# Mutating a minibinder against a MarR family regulator

A tryptophan on one of the target's helices presents a broad aromatic surface at this site, near a histidine-bearing loop and a helical stretch with threonines and an aspartate. The target is a MarR family winged helix-turn-helix transcriptional regulator from Rhodobacterales, possibly a single domain of it.

Target sequence: MSDDRSDMARAGSDSLDAKICFDIYATNLAFARFYSVWLEPHGLTYPNYLVLTLLWERDGQSLGEIGAALSLKSNTLTPLVKRMEAAGLLVRERSSVDERQVMLKLTTKGKALQTTLADLPACTVAATGQSHETLRALQLQLRQIRAHLGREPR

Starting binder, 68 residues: QMEELFRAFFLRFARRFLRIIENPEVSREEKEEIAEQFLAMFKFFRKKFGEPAARRLLEEFLEIARER

Here is the predicted structure of the unmutated complex.
């Protein structure tokens, strides 16, 4: 019985390639790059697309609501939405109810992109080469992992 | 493989676009934006995959449009 082989296997598992966090990180980048290819004809970044998806679901959300949904801090989100406004995708307006709030509303160009990109989520799923069942199971496991890591902020 | 995915995506959008241009509930301004975005997608496809592939895609689109 050789402990050297067990030690080498354990040393190999300490490499970046063996760590689940690397695979999660690399997978996120792969999705972002895939989406970016489809977004490029319209001058959109992946974060632009994420903001648009929230506004397509419910237009007229506050900057704070969008930031919370995307887990983005104000110093990251504000320049992003300013560029989206300059590109004609949305307008920023002070709330008439609470002038501390900045509301985001789609332009006609921003609304039209919902139609133009409607099939992108389905195309992305198909490109993974995985069955719907496999992807659903993975999604549930990832949600549980996130929930557990969020409960232990030590 | 990527070319096939883009072609399928474009043709799905093309069918949707043809329905939208005849829908009176969609404003003229929105139809114009969607048409510009359709053209942008075609130009991107042509640039990425070349003229022969783009010509075949255009022919497929025109066939779909004639069948309406």
């Amino acid at each position: 019985m050789s402990d050297d082989r067990s030690d080498m296997a354990r040393a190999g598992s300490d490499s970046l390639d063996a760590k689940i966090c690397f695979d999660i990180y690399a997978t996120n980048l792969a999705f972002a790059r895939f989406y970016s290819v489809w977004l490029e004809p319209h001058g959109l970044t992946y974060p632009n697309y994420l903001v648009l998806t929230l506004l397509w679901e419910r237009d007229g959300q506050s900057l704070g609501e969008i930031g919370a949904a995307l887990s983005l801090k104000s110093n990251t989100l504000t320049p992003l939405v300013k560029r989206m406004e300059a590109a004609g995708l949305l307008v920023r307006e002070r709330s008439s109810v609470d002038e501390r709030q900045v509301m985001l509303k789609l332009t006609t160009k921003g609304k039209a992109l919902q139609t133009t990109l409607a099939d992108l989520p389905a195309c992305t799923v198909a490109a993974t080469g995985q069955s719907h069942e496999t992807l659903r199971a993975l999604q549930l496991q990832l949600r549980q992992i996130r929930a557990h890591l969020g409960r232990e902020p030590r | 493989q990527m070319e096939e995915l883009f072609r399928a995506f474009f043709l799905r959008f093309a069918r949707r676009f043809l329905r939208i241009i005849e829908n009176p509930e969609v404003s003229r301004e929105e139809k114009e934006e969607i048409a510009e975005q359709f053209l942008a997608m075609f130009k991107f496809f042509r640039k990425k995959f070349g003229e022969p592939a783009a010509r075949r895609l255009l022919e497929e689109f025109l066939e779909i449009a004639r069948e309406r």

All structures were computer models, and every effect on binding was predicted from them rather than measured.

The binder's first helix lay against the target's Trp38 and the stretch from Thr115 to Cys123. Its second helix covered target residues Glu40 to His42 and Thr108 to Thr116. Each trial mutated the current lead, initially the starting binder.

## Trial 1: F13H

Binder Phe13, in the first helix, rested on the target's Thr115 and Thr116. Histidine here was predicted to be very harmful. No reliable bound arrangement emerged, and the mutation was dropped. The threonines' methyl groups may suit a nonpolar ring better than a smaller, polar one.

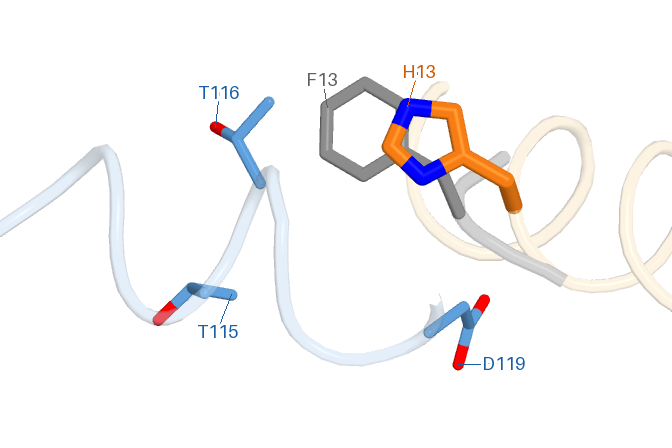
F13H beside target Thr115, Thr116 and Asp119, with the old side chain gray, the new one orange and target residues blue. Throughout, dashed lines are the polar contacts of just the one model drawn; the text counts only contacts that most of the models share.

## Trial 2: L5F and Q37F

In the first helix, binder Leu5 touched target Trp38. In the second, Gln37 lay against target His42, Ala112, Leu113 and Thr116, hydrogen bonding to the last. With phenylalanine at both positions, the binder was predicted to bind far more weakly than the current lead and could not be placed with confidence. Added bulk or the missing amide might explain this, but the mutations were not separated.

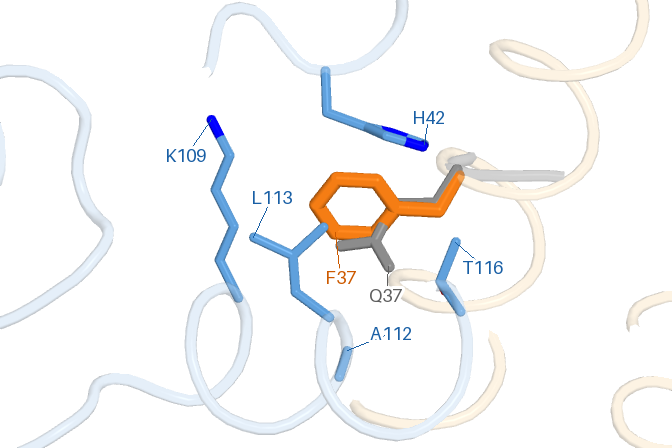
Q37F, overlaid on the earlier design's pose, near target His42, Ala112, Leu113 and Thr116.

## Trial 3: Q37V

This time binder Gln37, the hydrogen-bond partner of target Thr116, changed alone. Valine was predicted to do severe harm and yielded no dependable model of the complex. Its side chain cannot hydrogen bond, which suggested that the site wanted a polar group here. Gln37 stayed.

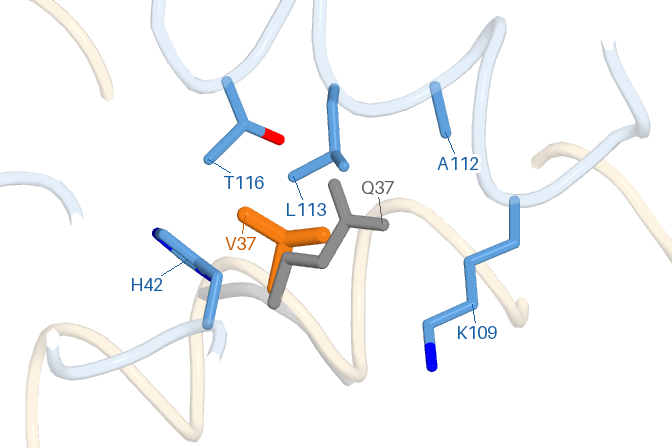
Q37V, overlaid on the earlier design's pose, near target His42, Leu113 and Thr116.

## Trial 4: F44R

Binder Phe44, in the second helix, leaned on target Glu40 and Pro41. Arginine was predicted to weaken binding greatly, leaving the binder's position uncertain, and was discarded. Although it could in principle pair with Glu40, a flat ring probably fitted the proline better than a flexible, charged chain.

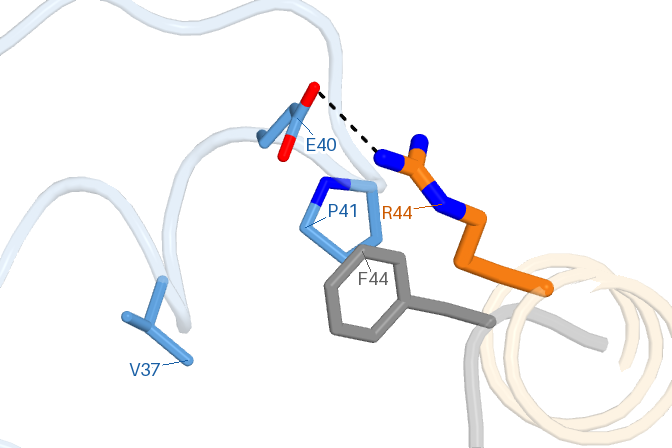
F44R beside target Val37, Glu40 and Pro41.

## Trial 5: R12N and E33Y

Binder Arg12, in the first helix, formed a salt bridge with target Asp119, while Glu33, in the second, contacted target Thr108 and Lys109. The pair of mutations was predicted to be harmful and was set aside.

Asn12 still touched Asp119 but lacked the charge for a salt bridge. Tyr33 left Thr108 and lay against Lys109, Ala112 and Leu113. Among other shifts, binder Gln37 moved its hydrogen bond from target Thr116 to His42. Either the lost charge pair or this rearrangement could have been responsible.

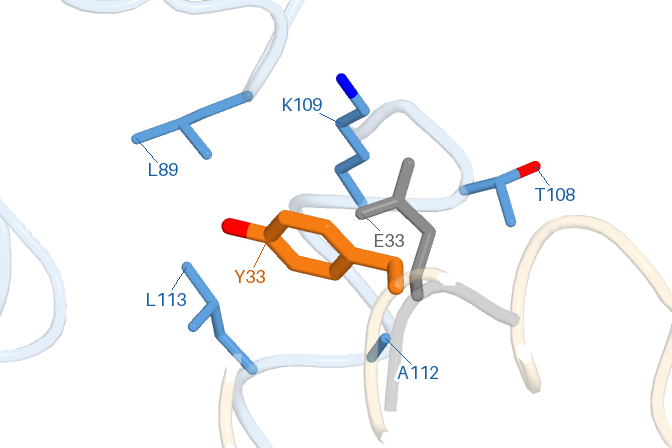
E33Y among target Thr108, Lys109, Ala112 and Leu113.

## Trial 6: E33M and Q37I

These mutations replaced binder Glu33, next to target Thr108 and Lys109, and Gln37, bonded to target Thr116. Much weaker binding was predicted, with no trustworthy placement, so neither was kept. Isoleucine, like valine, removed the amide at position 37, which may have been enough. Methionine's share was unknown.

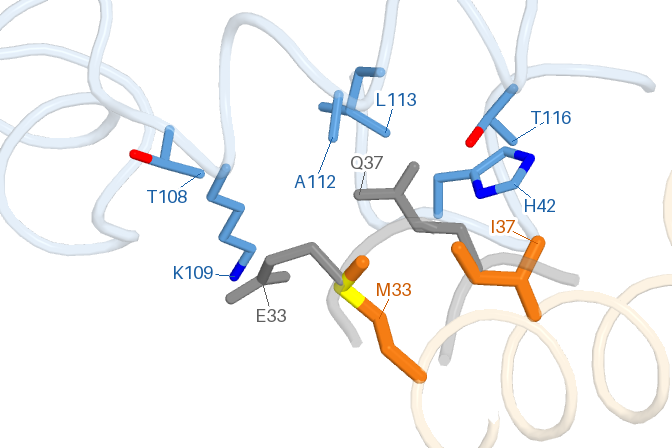
Q37I and E33M near target His42, Thr108, Lys109 and Thr116.

## Trial 7: Q37N

Binder Gln37, spanning target His42, Ala112, Leu113 and Thr116, was shortened by one methylene. The variant was predicted to bind more tightly and became the current lead.

Asn37 retained His42 and the hydrogen bond to Thr116 while giving up Ala112 and Leu113. Binder Phe6 also lost touch with target Val37. The shorter amide may have made the same bond with less strain or less loss of flexibility.

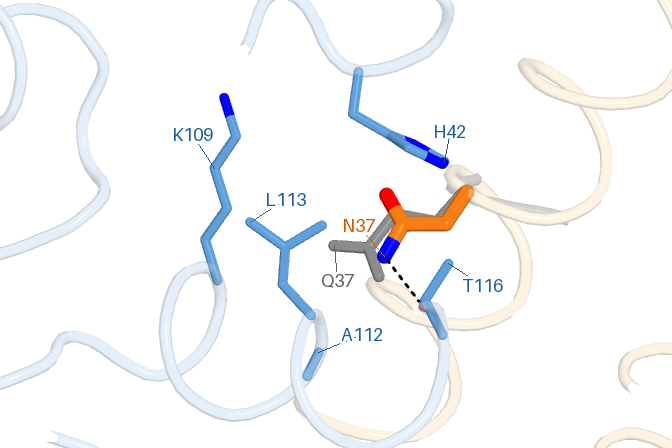
Q37N near target His42, Ala112, Leu113 and Thr116.

## Trial 8: E30D

In the current lead, binder Glu30 of the second helix reached target Ala112. The prediction for aspartate was harmful, so glutamate remained. Asp30 only grazed target Thr108. With the charge unchanged, shorter reach or aspartate's poorer fit in helices were plausible causes.

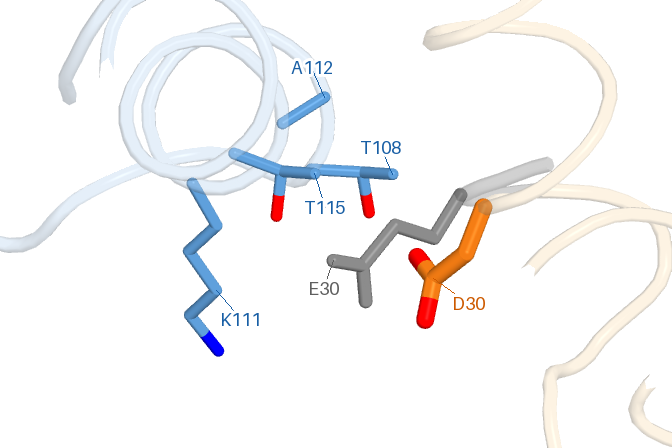
E30D near target Thr108, Lys111, Ala112 and Thr115.

## Trial 9: L5M

Binder Leu5 sat against target Trp38. Methionine was predicted to be harmless but no better, and the current lead stood. Met5 touched both Trp38 and Phe34 of the target. Its flexible, nonpolar chain seemed compatible with these rings, though the wider contact brought no clear gain.

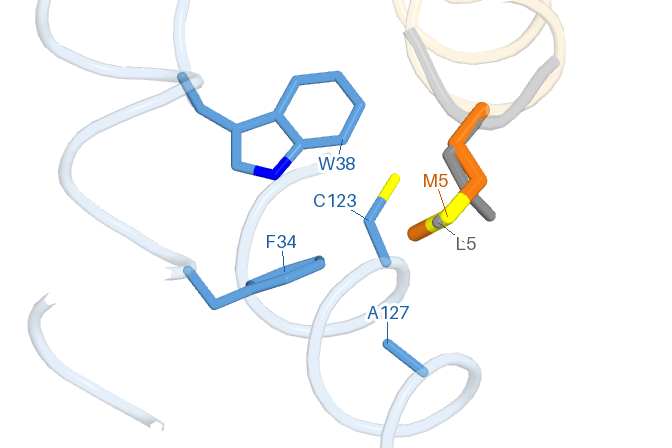
L5M beside target Phe34 and Trp38.

## Trial 10: L5W and F44R

Tryptophan replaced binder Leu5 at target Trp38, and arginine replaced Phe44 at target Glu40 and Pro41. The combination was predicted to be very harmful, gave no credible complex and was dropped. F44R had already done similar damage alone, so little could be learned about tryptophan.

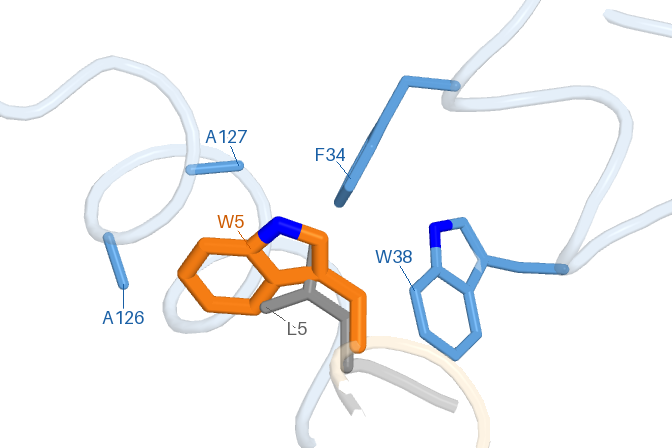
L5W near target Phe34, Trp38 and Ala127.

## Trial 11: F9I and F44Y

Binder Phe9, in the first helix, had nestled among target Trp38, Leu117, Asp119, Leu120 and Cys123 in the starting model. Phe44 covered target Glu40 and Pro41. The double mutant was predicted to bind far more weakly, and its placement was unresolved. Isoleucine may have underfilled the largely hydrophobic pocket, although tyrosine's added hydroxyl could not be excluded as a cause. Both phenylalanines stayed.

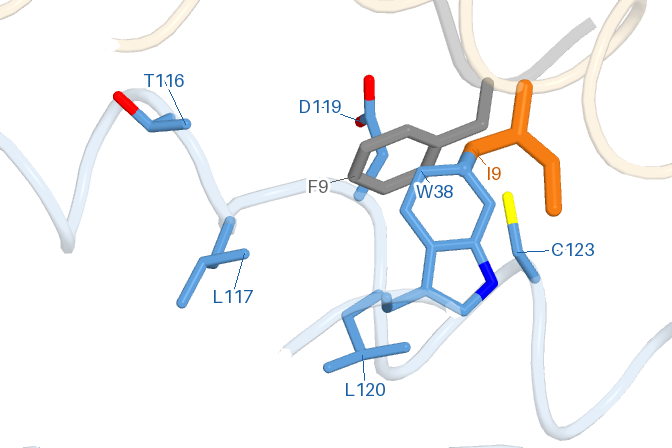
F9I among target Trp38, Leu117, Asp119, Leu120 and Cys123.

## Trial 12: F6M and E36V

Binder Phe6, in the first helix, now touched target Trp38 and Pro41, while Glu36, in the second, had no consistent target contact. Together the mutations were predicted to be helpful, and both entered the current lead.

Met6 lay on target Val37 and Trp38, and Val36 made no lasting contact. Methionine may have conformed better to this nonpolar patch, but an indirect contribution from valine remained possible.

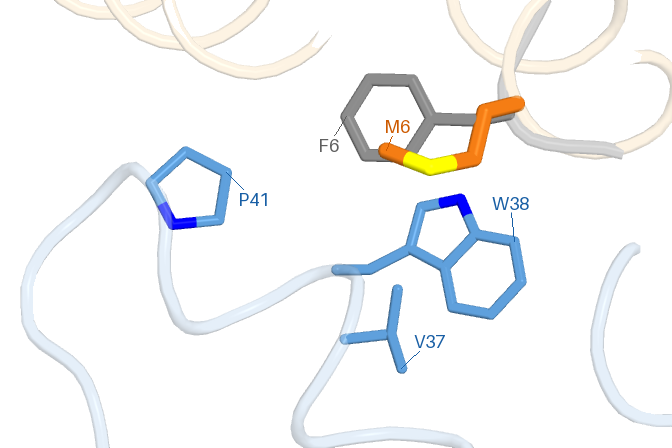
F6M beside target Val37, Trp38 and Pro41.

## Trial 13: L5M and I34L

Binder Leu5 contacted target Trp38, and Ile34, in the second helix, contacted target Ala112 and Thr115. Tighter binding was predicted for the pair, which was carried forward.

Met5 again added target Phe34, and Leu34 kept isoleucine's partners. Binder Phe13 picked up target Thr115, while Ile20 lost it and Glu30 lost Ala112. L5M had been neutral in an earlier lead, hinting that leucine's shape or helix preference mattered, but I34L was never tested alone.

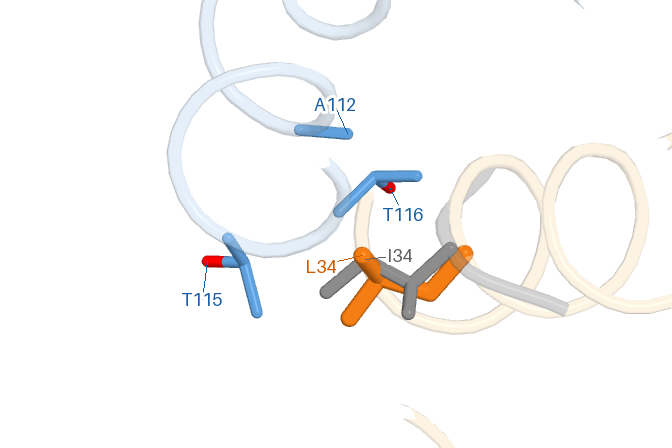
I34L beside target Ala112, Thr115 and Thr116.

## Trial 14: A40L

Binder Ala40, in the second helix, only brushed target Pro41 and His42. Leucine was predicted to make little difference and was not adopted. Its contact was just as faint, suggesting that the extra bulk found little to rest on.

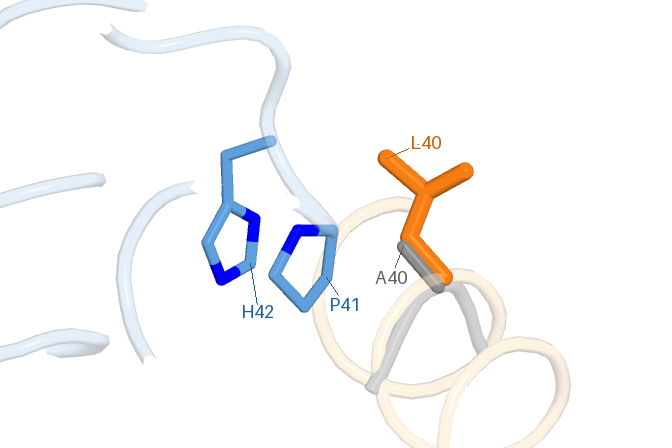
A40L near target Pro41 and His42.

## Trial 15: F44H

Binder Phe44, against target Glu40 and Pro41, became histidine. This was predicted to be harmless, without displacing the current lead. His44 kept both partners, although binder Met6 lost target Val37. Unlike arginine, histidine preserved a flat ring, which may have been what the proline required.

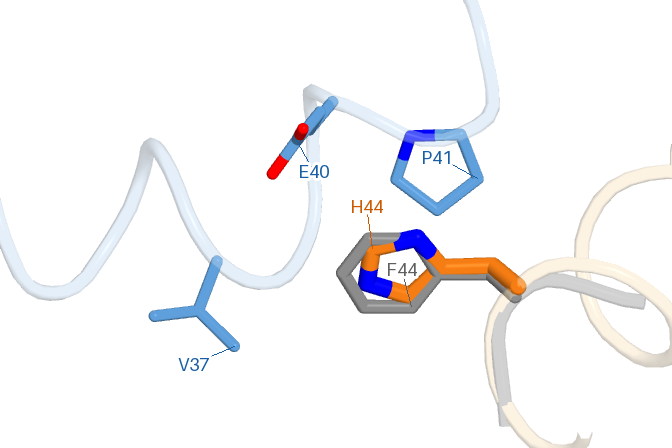
F44H beside target Val37, Glu40 and Pro41.

## Trial 16: A40V

Valine replaced binder Ala40 at the fringe of target Pro41 and His42. Predicted binding hardly changed, so alanine stayed. Val40 settled against Pro41, while binder Met6 slipped off target Val37. The new contact was apparently too minor to matter, or was offset by that loss.

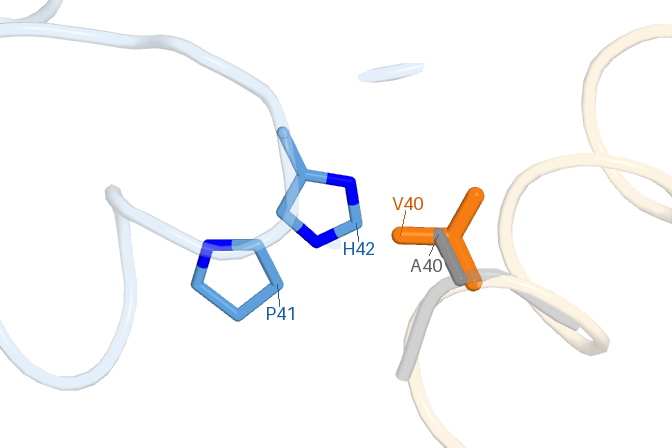
A40V near target Pro41 and His42.

## Trial 17: E33A and F44H

Binder Glu33 touched target Thr108 and Lys109, and Phe44 touched target Glu40 and Pro41. The two mutations were predicted to be harmless together, with no advantage over the current lead. Ala33 merely skimmed Thr108, Lys109 and Ala112, while His44 kept the ring's contacts. Since F44H alone was also neutral, Glu33 probably contributed little.

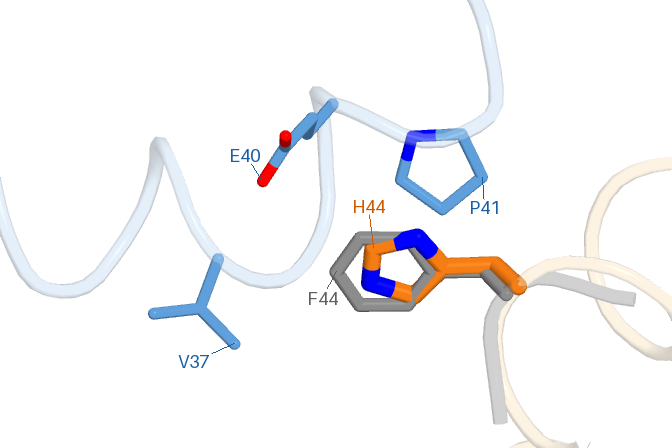
F44H, from the double mutant, near target Val37, Glu40 and Pro41.

## The final design

The best design came from trial 13 and carried L5M, F6M, I34L, E36V and Q37N. It was predicted to bind far more tightly than the starting binder, with a confidently modelled interface.

Final sequence: QMEEMMRAFFLRFARRFLRIIENPEVSREEKEELAVNFLAMFKFFRKKFGEPAARRLLEEFLEIARER

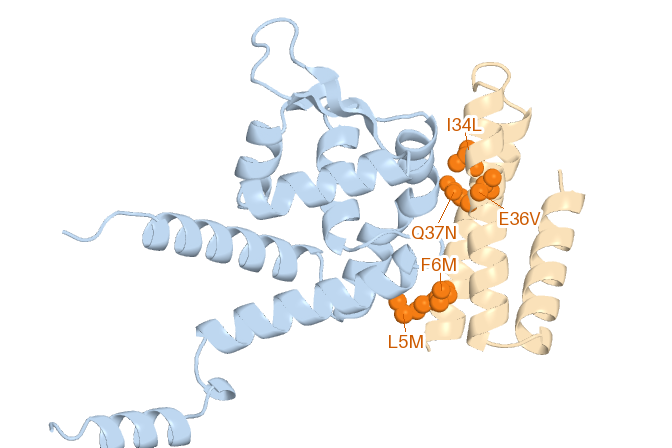
The final complex, with the target pale blue, the binder pale orange and side chains that differ from the start as orange spheres.

## What the target wants

Along the binder's first helix, the predictions favored nonpolar side chains around target Trp38: methionines at positions 5 and 6, and Phe9 in the pocket shared with Leu117 and Leu120. Phe13 covered target Thr115 and Thr116, while Arg12 and Arg16 formed salt bridges with target Asp119. The support for positions 6, 9 and 12 came from paired mutations, and Arg16 went untested.

Along the second helix, the clearest predicted preference was for a short amide at position 37, hydrogen bonded to target Thr116. The best design also had leucine at 34, against target Ala112 and Thr115, and a ring at 44, against target Pro41, where phenylalanine or histidine served. Position 40 accepted larger aliphatic residues without benefit, and 33 tolerated alanine.

The predictions argued against hydrophobic residues at binder position 37, histidine at 13, arginine at 44 and aspartate at 30. Overall, they favored modest changes of shape that preserved the nonpolar packing and the hydrogen bond to Thr116.